# Minibinder changes against Macrostomum lignano cytidine deaminase

The binder covers a surface of cytidine deaminase from Macrostomum lignano that is made mostly of loops, with short stretches of helix and strand. Tyrosines and other uncharged side chains line much of it, and arginines lie toward one end. The 89-residue minibinder meets this surface with its third and fourth helices and the loop between them.

Target sequence: MQQQGNAISESQLEALVAACVKAAEFSYSPYSGYRVGAALLTDSPEPVIIPGCNVENCTYPDGCCAEKTAIVKAVSEGHRRFLALAVTIAIQGDDHPRMCGSCRQVVAEFCGDQFPIYLVRYRDRDCQMVRLGDYLPAAFRPSILAQDRSAAD

Starting binder: SRLADAMRERIEGSEVYQYIDLEDFEEFLEALEEVESFEEFEFALAKFLRRQKYAGMLHHDDEELDALEAFLFELHDYGMELAYEVFLQ

The predicted pose of the binder on its target:
């Protein structure tokens, strides 16, 4: 399976989910009380996991979702390519989380349509996998911008 | 209060009102009756907005969530302008 949207190994997924769940413990969420964790797996010769948590702010636009925290941290550490993202909200319910539109746009800046996102149910770590392209209806992406400014591919 | 009345009107008149958690909304309006400063309003607003965001991520489909989030950003701007006029003018 050479390039099918790049399956990650079961051990990589387990580690990614564990990091995602642990990241929620560091949440700064005094306003909502919702603790959110995310973890990115880098696409590098030595793949690493970059965790992030939500960091709320009294000024709503200045808050940082867990996914954005993980991406900004990864980029600040020199990473530009990623294999997978996991996201969880630390609640005991039966629901898998969704990503808000702004967080999906942040991911779309760096990741293509086949990028896997694992929506993790906190209570039992069950994953629903979605592909970024199917999750972002008509989203603005860098590839779309490049097509608009240069020869179409 | 005028803060609570204005915020109630804006939220109830929105196209996303059916997605708003009513317990959180009532709590928000009650908190607004007690706020005495810009900072107290800012805290109450931040609490309400953040709770709607995460409740929406758990309970709404992608289109509902996108519409809700757009409204939450607009409500933030409206609320901060309102609070500025009430407490800092």
């Amino acid at each position: 399976m050479q390039q099918q949207g790049n399956a990650i190994s079961e051990s990589q997924l387990e580690a990614l989910v564990a990091a995602c769940v642990k990241a929620a413990e560091f949440s700064y969420s005094p306003y909502s009380g919702y603790r959110v964790g995310a973890a990115l797996l880098t696409d590098s010769p030595e793949p690493v996991i970059i965790p992030g948590c939500n960091v709320e702010n009294c000024t709503y636009p200045d808050g940082c979702c867990a996914e954005k925290t993980a991406i900004v941290k990864a980029v600040s550490e020199g990473h530009r390519r990623f294999l997978a993202l996991a996201v969880t909200i630390a609640i005991q319910g039966d629901d898998h989380p969704r990503m808000c539109g702004s967080c999906r746009q942040v991911v779309a800046e760096f990741c293509g349509d086949q990028f896997p996102i694992y929506l993790v149910r906190y209570r039992d770590r069950d994953c629903q996998m979605v592909r970024l392209g199917d999750y972002l209806p008509a989203a603005f992406r860098p590839s779309i911008l490049a097509q608009d400014r240069s020869a179409a591919d | 209060s005028r803060l609570a009345d204005a915020m109630r009107e804006r939220i109830e008149g929105s196209e996303v009102y059916q997605y708003i958690d009513l317990e959180d909304f009532e709590e928000f309006l009650e908190a607004l009756e007690e706020v005495e400063s810009f900072e107290e309003f800012e805290f109450a607003l931040a609490k309400f907005l953040r709770r709607q965001k995460y409740a929406g991520m758990l309970h709404h489909d992608d289109e509902e969530l996108d519409a809700l989030e757009a409204f939450l950003f607009e409500l933030h701007d409206y609320g901060m302008e309102l609070a500025y006029e009430v407490f800092l003018q």

All structures and binding outcomes here are computed, and none has been checked by experiment. Each mutant is made from the parent, meaning the best design up to that point, and is compared with it.

## L72K and H76I

The L72K and H76I mutant scores far below the parent. Both positions lie in binder helix 4, where Leu72 rests against the target's Tyr60 and His76 covers Thr59, Tyr60 and Pro61. The mutant cannot be placed reliably on the target, so its contacts are unknown. A charge beside Tyr60 or the loss of the flat histidine ring could be responsible. Neither change is kept.

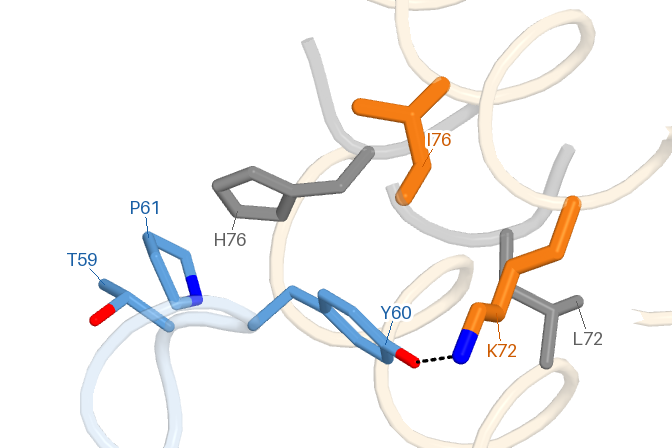
H76I and L72K beside target Thr59, Tyr60 and Pro61, with old side chains in gray, new ones in orange and target residues in blue. Throughout, dashed lines are the polar contacts of just the one model drawn; the text counts only contacts that most of the models share.

## R50A

R50A is predicted to improve binding greatly. Arg50, in binder helix 3, lies among the target's Tyr31, Ser32, Glu56 and Tyr60 and hydrogen-bonds to the Tyr60 backbone, whereas alanine reaches only Ser32. Elsewhere, binder Lys53 meets Tyr60, Glu42 bonds to Thr59 and Glu69 to the Ser102 backbone, while binder Tyr54 loses its bond to Asn54.

Arginine forms no salt bridge here despite the nearby Glu56, so enclosing its charge may cost more than its contacts repay. This mutant becomes the parent.

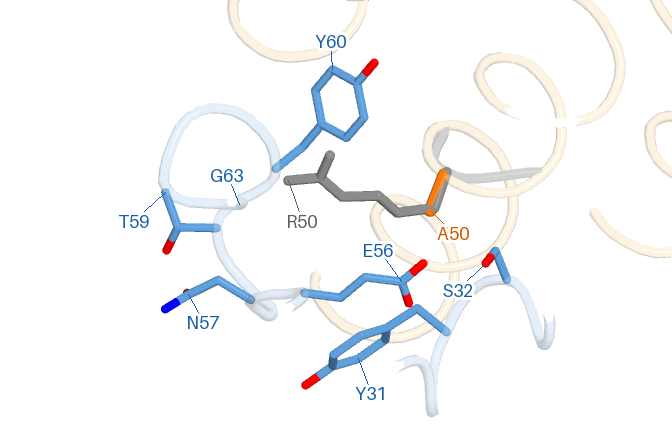
R50A with target Tyr31, Ser32, Glu56, Asn57, Thr59, Tyr60 and Gly63.

## L49F

With L49F, computed binding goes down sharply. Leucine and phenylalanine at this helix 3 position both touch the target's Tyr60, and the mutant even adds contacts from binder Ala50 to Tyr31 and from Lys53 to Cys100. The contacts do not explain the drop, though the ring may be too bulky for the space. Leu49 stays.

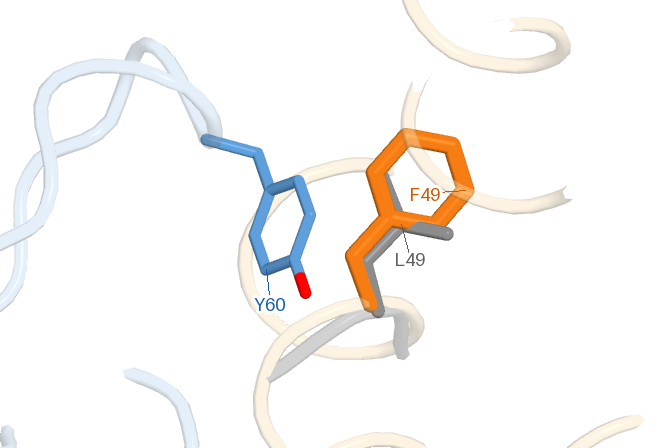
L49F next to target Tyr60.

## A50Y and A55I

Together, A50Y and A55I are favored by the calculation. Binder Tyr50 reaches past Ser32 to the target's Tyr31, Glu56 and Tyr60, and hydrogen-bonds to the backbones of Asn57 and Tyr60. Further along helix 3, Ile55 sits against target Tyr34, which alanine only grazes. Binder Tyr54 regains its bond to Asn54, while the bonds from Glu42 to Thr59 and from Arg51 to the Ser32 backbone disappear.

Tyrosine plausibly fills the space once held by arginine without bringing a charge, and isoleucine adds nonpolar contact with an aromatic ring. Their separate shares are unknown, and both pass into the new parent.

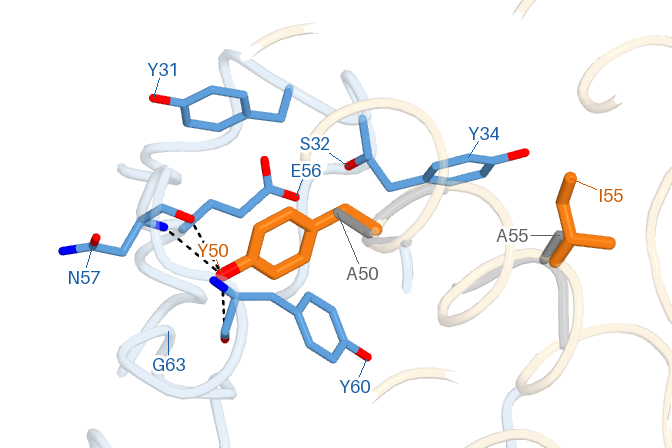
A50Y and A55I with target Tyr31, Ser32, Tyr34, Glu56, Asn57, Tyr60 and Gly63.

## E42R and H76G

Predicted binding is reduced by E42R with H76G. In binder helix 3, Arg42 contacts the target's Cys58 and hydrogen-bonds to Thr59, both of which the glutamate only brushes. Gly76, however, gives up the histidine's hold on Thr59, Tyr60 and Pro61, and binder Glu69 loses its bond to the Gly101 backbone. Uncovering that patch with a residue that also weakens helices is the likelier cause, although neither change is tested alone. The parent is retained.

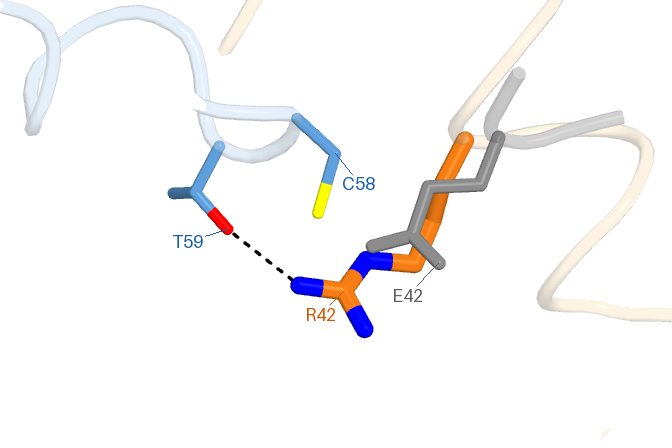
E42R beside target Cys58 and Thr59.

## Y50F, M57E and L65G

Combining Y50F, M57E and L65G leaves predicted binding essentially unchanged. Binder Phe50 keeps the ring's neighbors and adds target Gly63, but lacks the hydrogen bonds to Asn57 and Tyr60. Glu57, in helix 3, trades methionine's contact with Ile89 for one with Cys100 and preserves the backbone-to-backbone bond with Arg98. Gly65, in helix 4, no longer reaches Cys100.

Unless the effects offset each other, the Tyr50 hydroxyl and the Met57 and Leu65 side chains contribute little. None of the changes is carried forward.

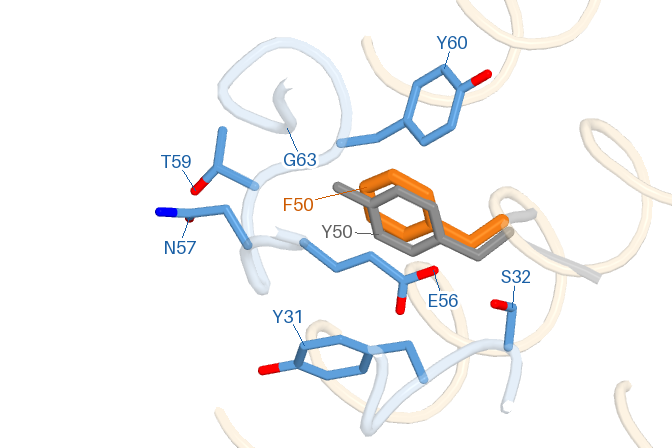
Y50F with target Tyr31, Ser32, Glu56, Asn57, Thr59, Tyr60 and Gly63.

## L49P

L49P is predicted to impair binding. Proline still touches the target's Tyr60, and nearby binder residues gain contacts with Gly63 and Ser32, so lost contacts are not the explanation. Proline lacks the amide hydrogen a helix needs and may strain helix 3. The parent keeps leucine.

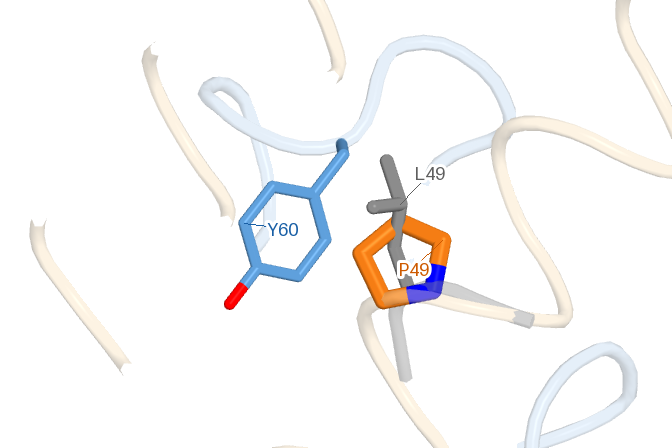
L49P next to target Tyr60.

## D66T and F73L

The mutant carrying D66T and F73L scores about level with the parent. Both sit in binder helix 4. Threonine gives up the Asp66 salt bridge and only skims the target's Arg104, while Leu73 meets Tyr60 and Pro61 as phenylalanine does. Binder Glu69 also loses a bond to Ser102, and Tyr50 and Lys53 gain contacts with Gly63 and Cys100. The salt bridge appears dispensable in this setting, but neither change is adopted.

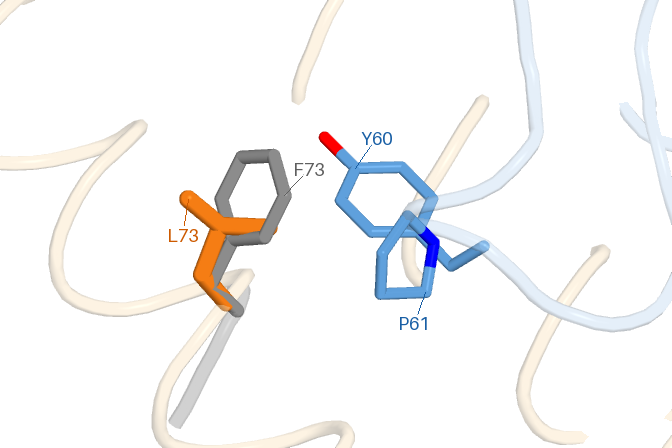
F73L beside target Tyr60 and Pro61.

## F73L

On its own, F73L leaves computed binding about where it is. Leucine preserves the contacts with the target's Tyr60 and Pro61, and binder Tyr50 and Arg51 pick up bonds to the Gly63 and Ser32 backbones. This position seems to need nonpolar surface more than an aromatic ring. Phe73 remains in the parent.

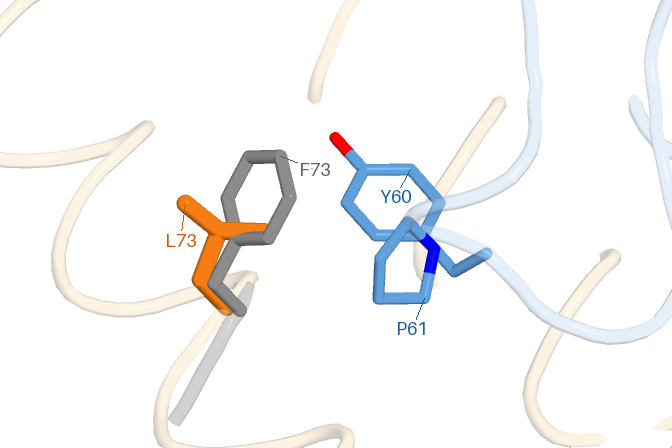
F73L with target Tyr60 and Pro61.

## A6D, V35A and D61S

The calculation has no real preference between the parent and the A6D, V35A and D61S mutant. Binder positions 6, in helix 1, and 35, in a loop, make no lasting contact with the target in either form. Ser61, in the loop before helix 4, drops the aspartate's faint contact with target Arg98. Binder His60 loses its backbone bond to Arg98, and Lys53 gains Cys100. These changes lie outside or at the rim of the interface, which probably explains their small effect. They are not kept.

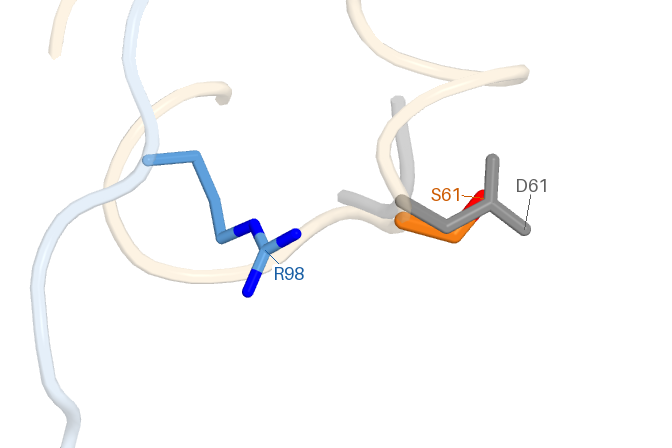
D61S near target Arg98.

## E42N and F43V

Predicted binding is about unchanged with E42N and F43V, both in binder helix 3. Asparagine stays as loosely associated with the target's Cys58 and Thr59 as glutamate, and valine takes over phenylalanine's contact with Tyr31. This edge of the interface appears to need neither the charge nor the large ring. The parent stands.

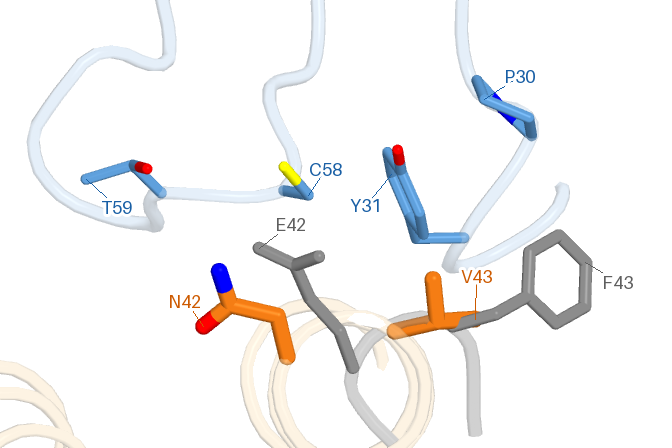
F43V and E42N with target Pro30, Tyr31, Cys58 and Thr59.

## Y50V

Y50V is strongly disfavored by the calculation. Valine still touches the target's Ser32, Glu56 and Tyr60, but loses Tyr31 and the bonds to the Asn57 and Tyr60 backbones. Phenylalanine is tolerated without those bonds, so the missing ring is the more likely cause. Valine also branches close to the backbone, which suits helices poorly and may be awkward in this site. Tyr50 is retained.

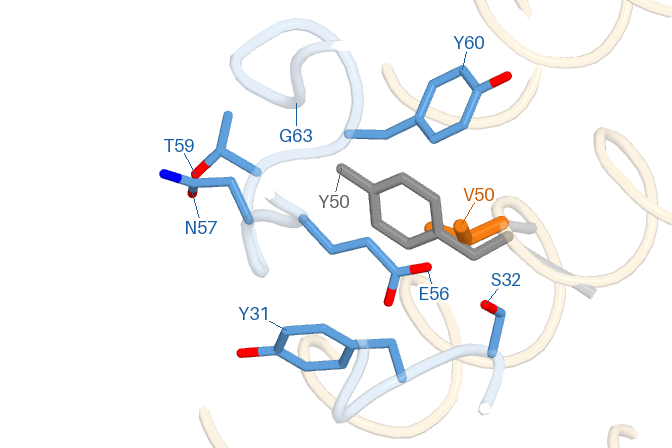
Y50V with target Tyr31, Ser32, Glu56, Asn57, Thr59, Tyr60 and Gly63.

## Y50I and F73R

Computed binding goes down when Y50I is paired with F73R. Binder Ile50 touches the target's Tyr31, Ser32, Glu56 and Tyr60, but without tyrosine's hydrogen bonds. Arg73 keeps Tyr60 and loses Pro61, and binder Glu69 shifts from Cys100 and Gly101 toward Tyr60. Another branched side chain at 50 could be at fault, as could a charge on the nonpolar patch at 73. Both changes are discarded.

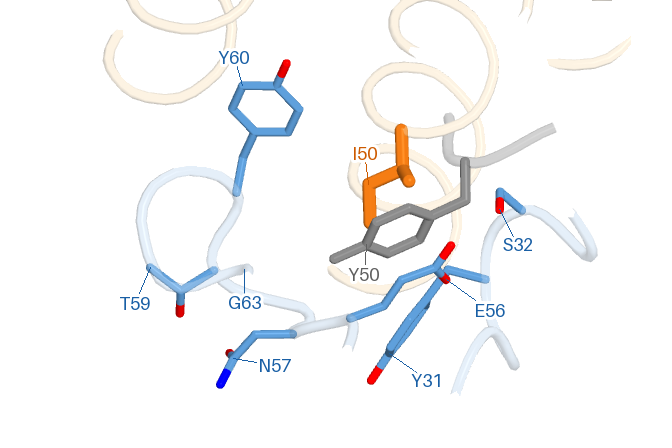
Y50I with target Tyr31, Ser32, Glu56, Asn57, Thr59, Tyr60 and Gly63.

## E69K

E69K scores below the parent. Glu69, in binder helix 4, lies against the target's Cys100 and hydrogen-bonds to Ser102 and the Gly101 backbone. Lysine keeps Cys100 and a bond to Ser102 but loses Gly101, and binder Lys53 leaves Tyr60.

Gly101 and Ser102 begin a target helix, where exposed backbone amides generally welcome a negative charge. A carboxylate can accept their hydrogen bonds and lysine's amine cannot, which may explain the decline. Glu69 stays.

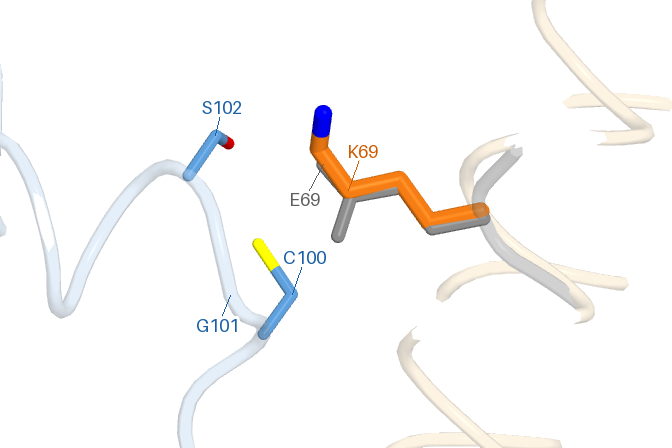
E69K beside target Cys100, Gly101 and Ser102.

## D62P, E63P and H76Y

Predicted binding is improved by D62P, E63P and H76Y together. In the binder loop, Pro62 gives up aspartate's salt bridges with the target's Arg98 and Arg104 and its contact with Tyr135, and simply rests against Arg104. Position 63, at the start of helix 4, stays clear of the target. Tyr76 covers Thr59, Tyr60 and Pro61, as histidine does.

Around the loop, binder Asp61 now forms a salt bridge with Arg98, and a backbone bond to Arg98 comes from Leu58 instead of His60. Binder Lys53 and Met57 lose their contacts with Tyr60 and Ile89. The prolines may stiffen the turn into helix 4, and the larger ring at 76 may cover its patch better, but the effects cannot be separated. All three changes enter the parent.

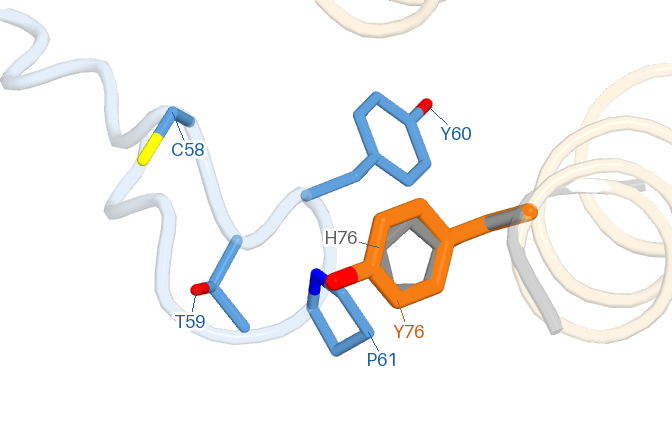
H76Y with target Cys58, Thr59, Tyr60 and Pro61.

## Y50F and F73L

Y50F with F73L makes no appreciable difference to computed binding. Binder Phe50 again keeps the ring contacts and adds target Gly63 while dropping the bonds to Asn57 and Tyr60. Leu73 still meets Tyr60 and Pro61. This supports the inference that the ring at 50 matters more than its hydroxyl. The parent is left as it is.

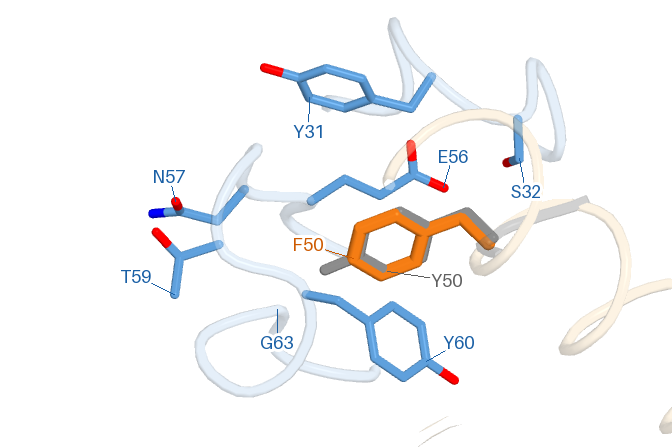
Y50F with target Tyr31, Ser32, Glu56, Asn57, Thr59, Tyr60 and Gly63.

## The resulting design

The best design overall carries R50Y (by way of alanine), A55I, D62P, E63P and H76Y. It scores far above the starting binder, and its interface is predicted with confidence.

Final binder: SRLADAMRERIEGSEVYQYIDLEDFEEFLEALEEVESFEEFEFALAKFLYRQKYIGMLHHDPPELDALEAFLFELYDYGMELAYEVFLQ

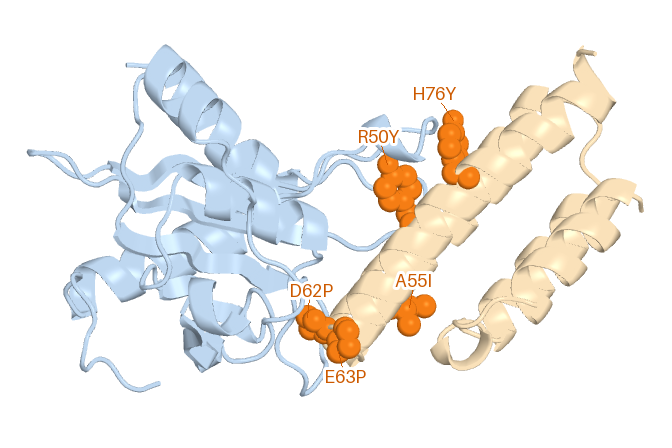
The final complex, with the target in pale blue, the binder in pale orange and side chains that differ from the start as orange spheres.

## What the predictions favor on this surface

The predictions favor uncharged side chains around the target's Tyr60, which binder positions 49, 50, 72, 73 and 76 surround. Position 50 does best with tyrosine or phenylalanine, and 49 with leucine. Either phenylalanine or leucine serves at 73. Leu72, a ring at 76, Ile55 against target Tyr34 and the prolines at 62 and 63 all belong to the best design, though none is tested alone.

Binder Tyr54 and Leu58 extend the interface over the target's Val36, Ile89 and Ile91, but are never varied. Among the polar contacts, the clearest predicted preference is for glutamate over lysine at 69, facing target Gly101 and Ser102. The salt bridges from binder positions 62 and 66 appear expendable, and 42 and 43 accept smaller residues.

The calculation disfavors arginine or valine at 50, phenylalanine or proline at 49, and lysine at 69. Isoleucine at 50, positive charges at 42, 72 or 73, and glycine or isoleucine at 76 also call for caution, although each appears only in a combination that is predicted to impair binding.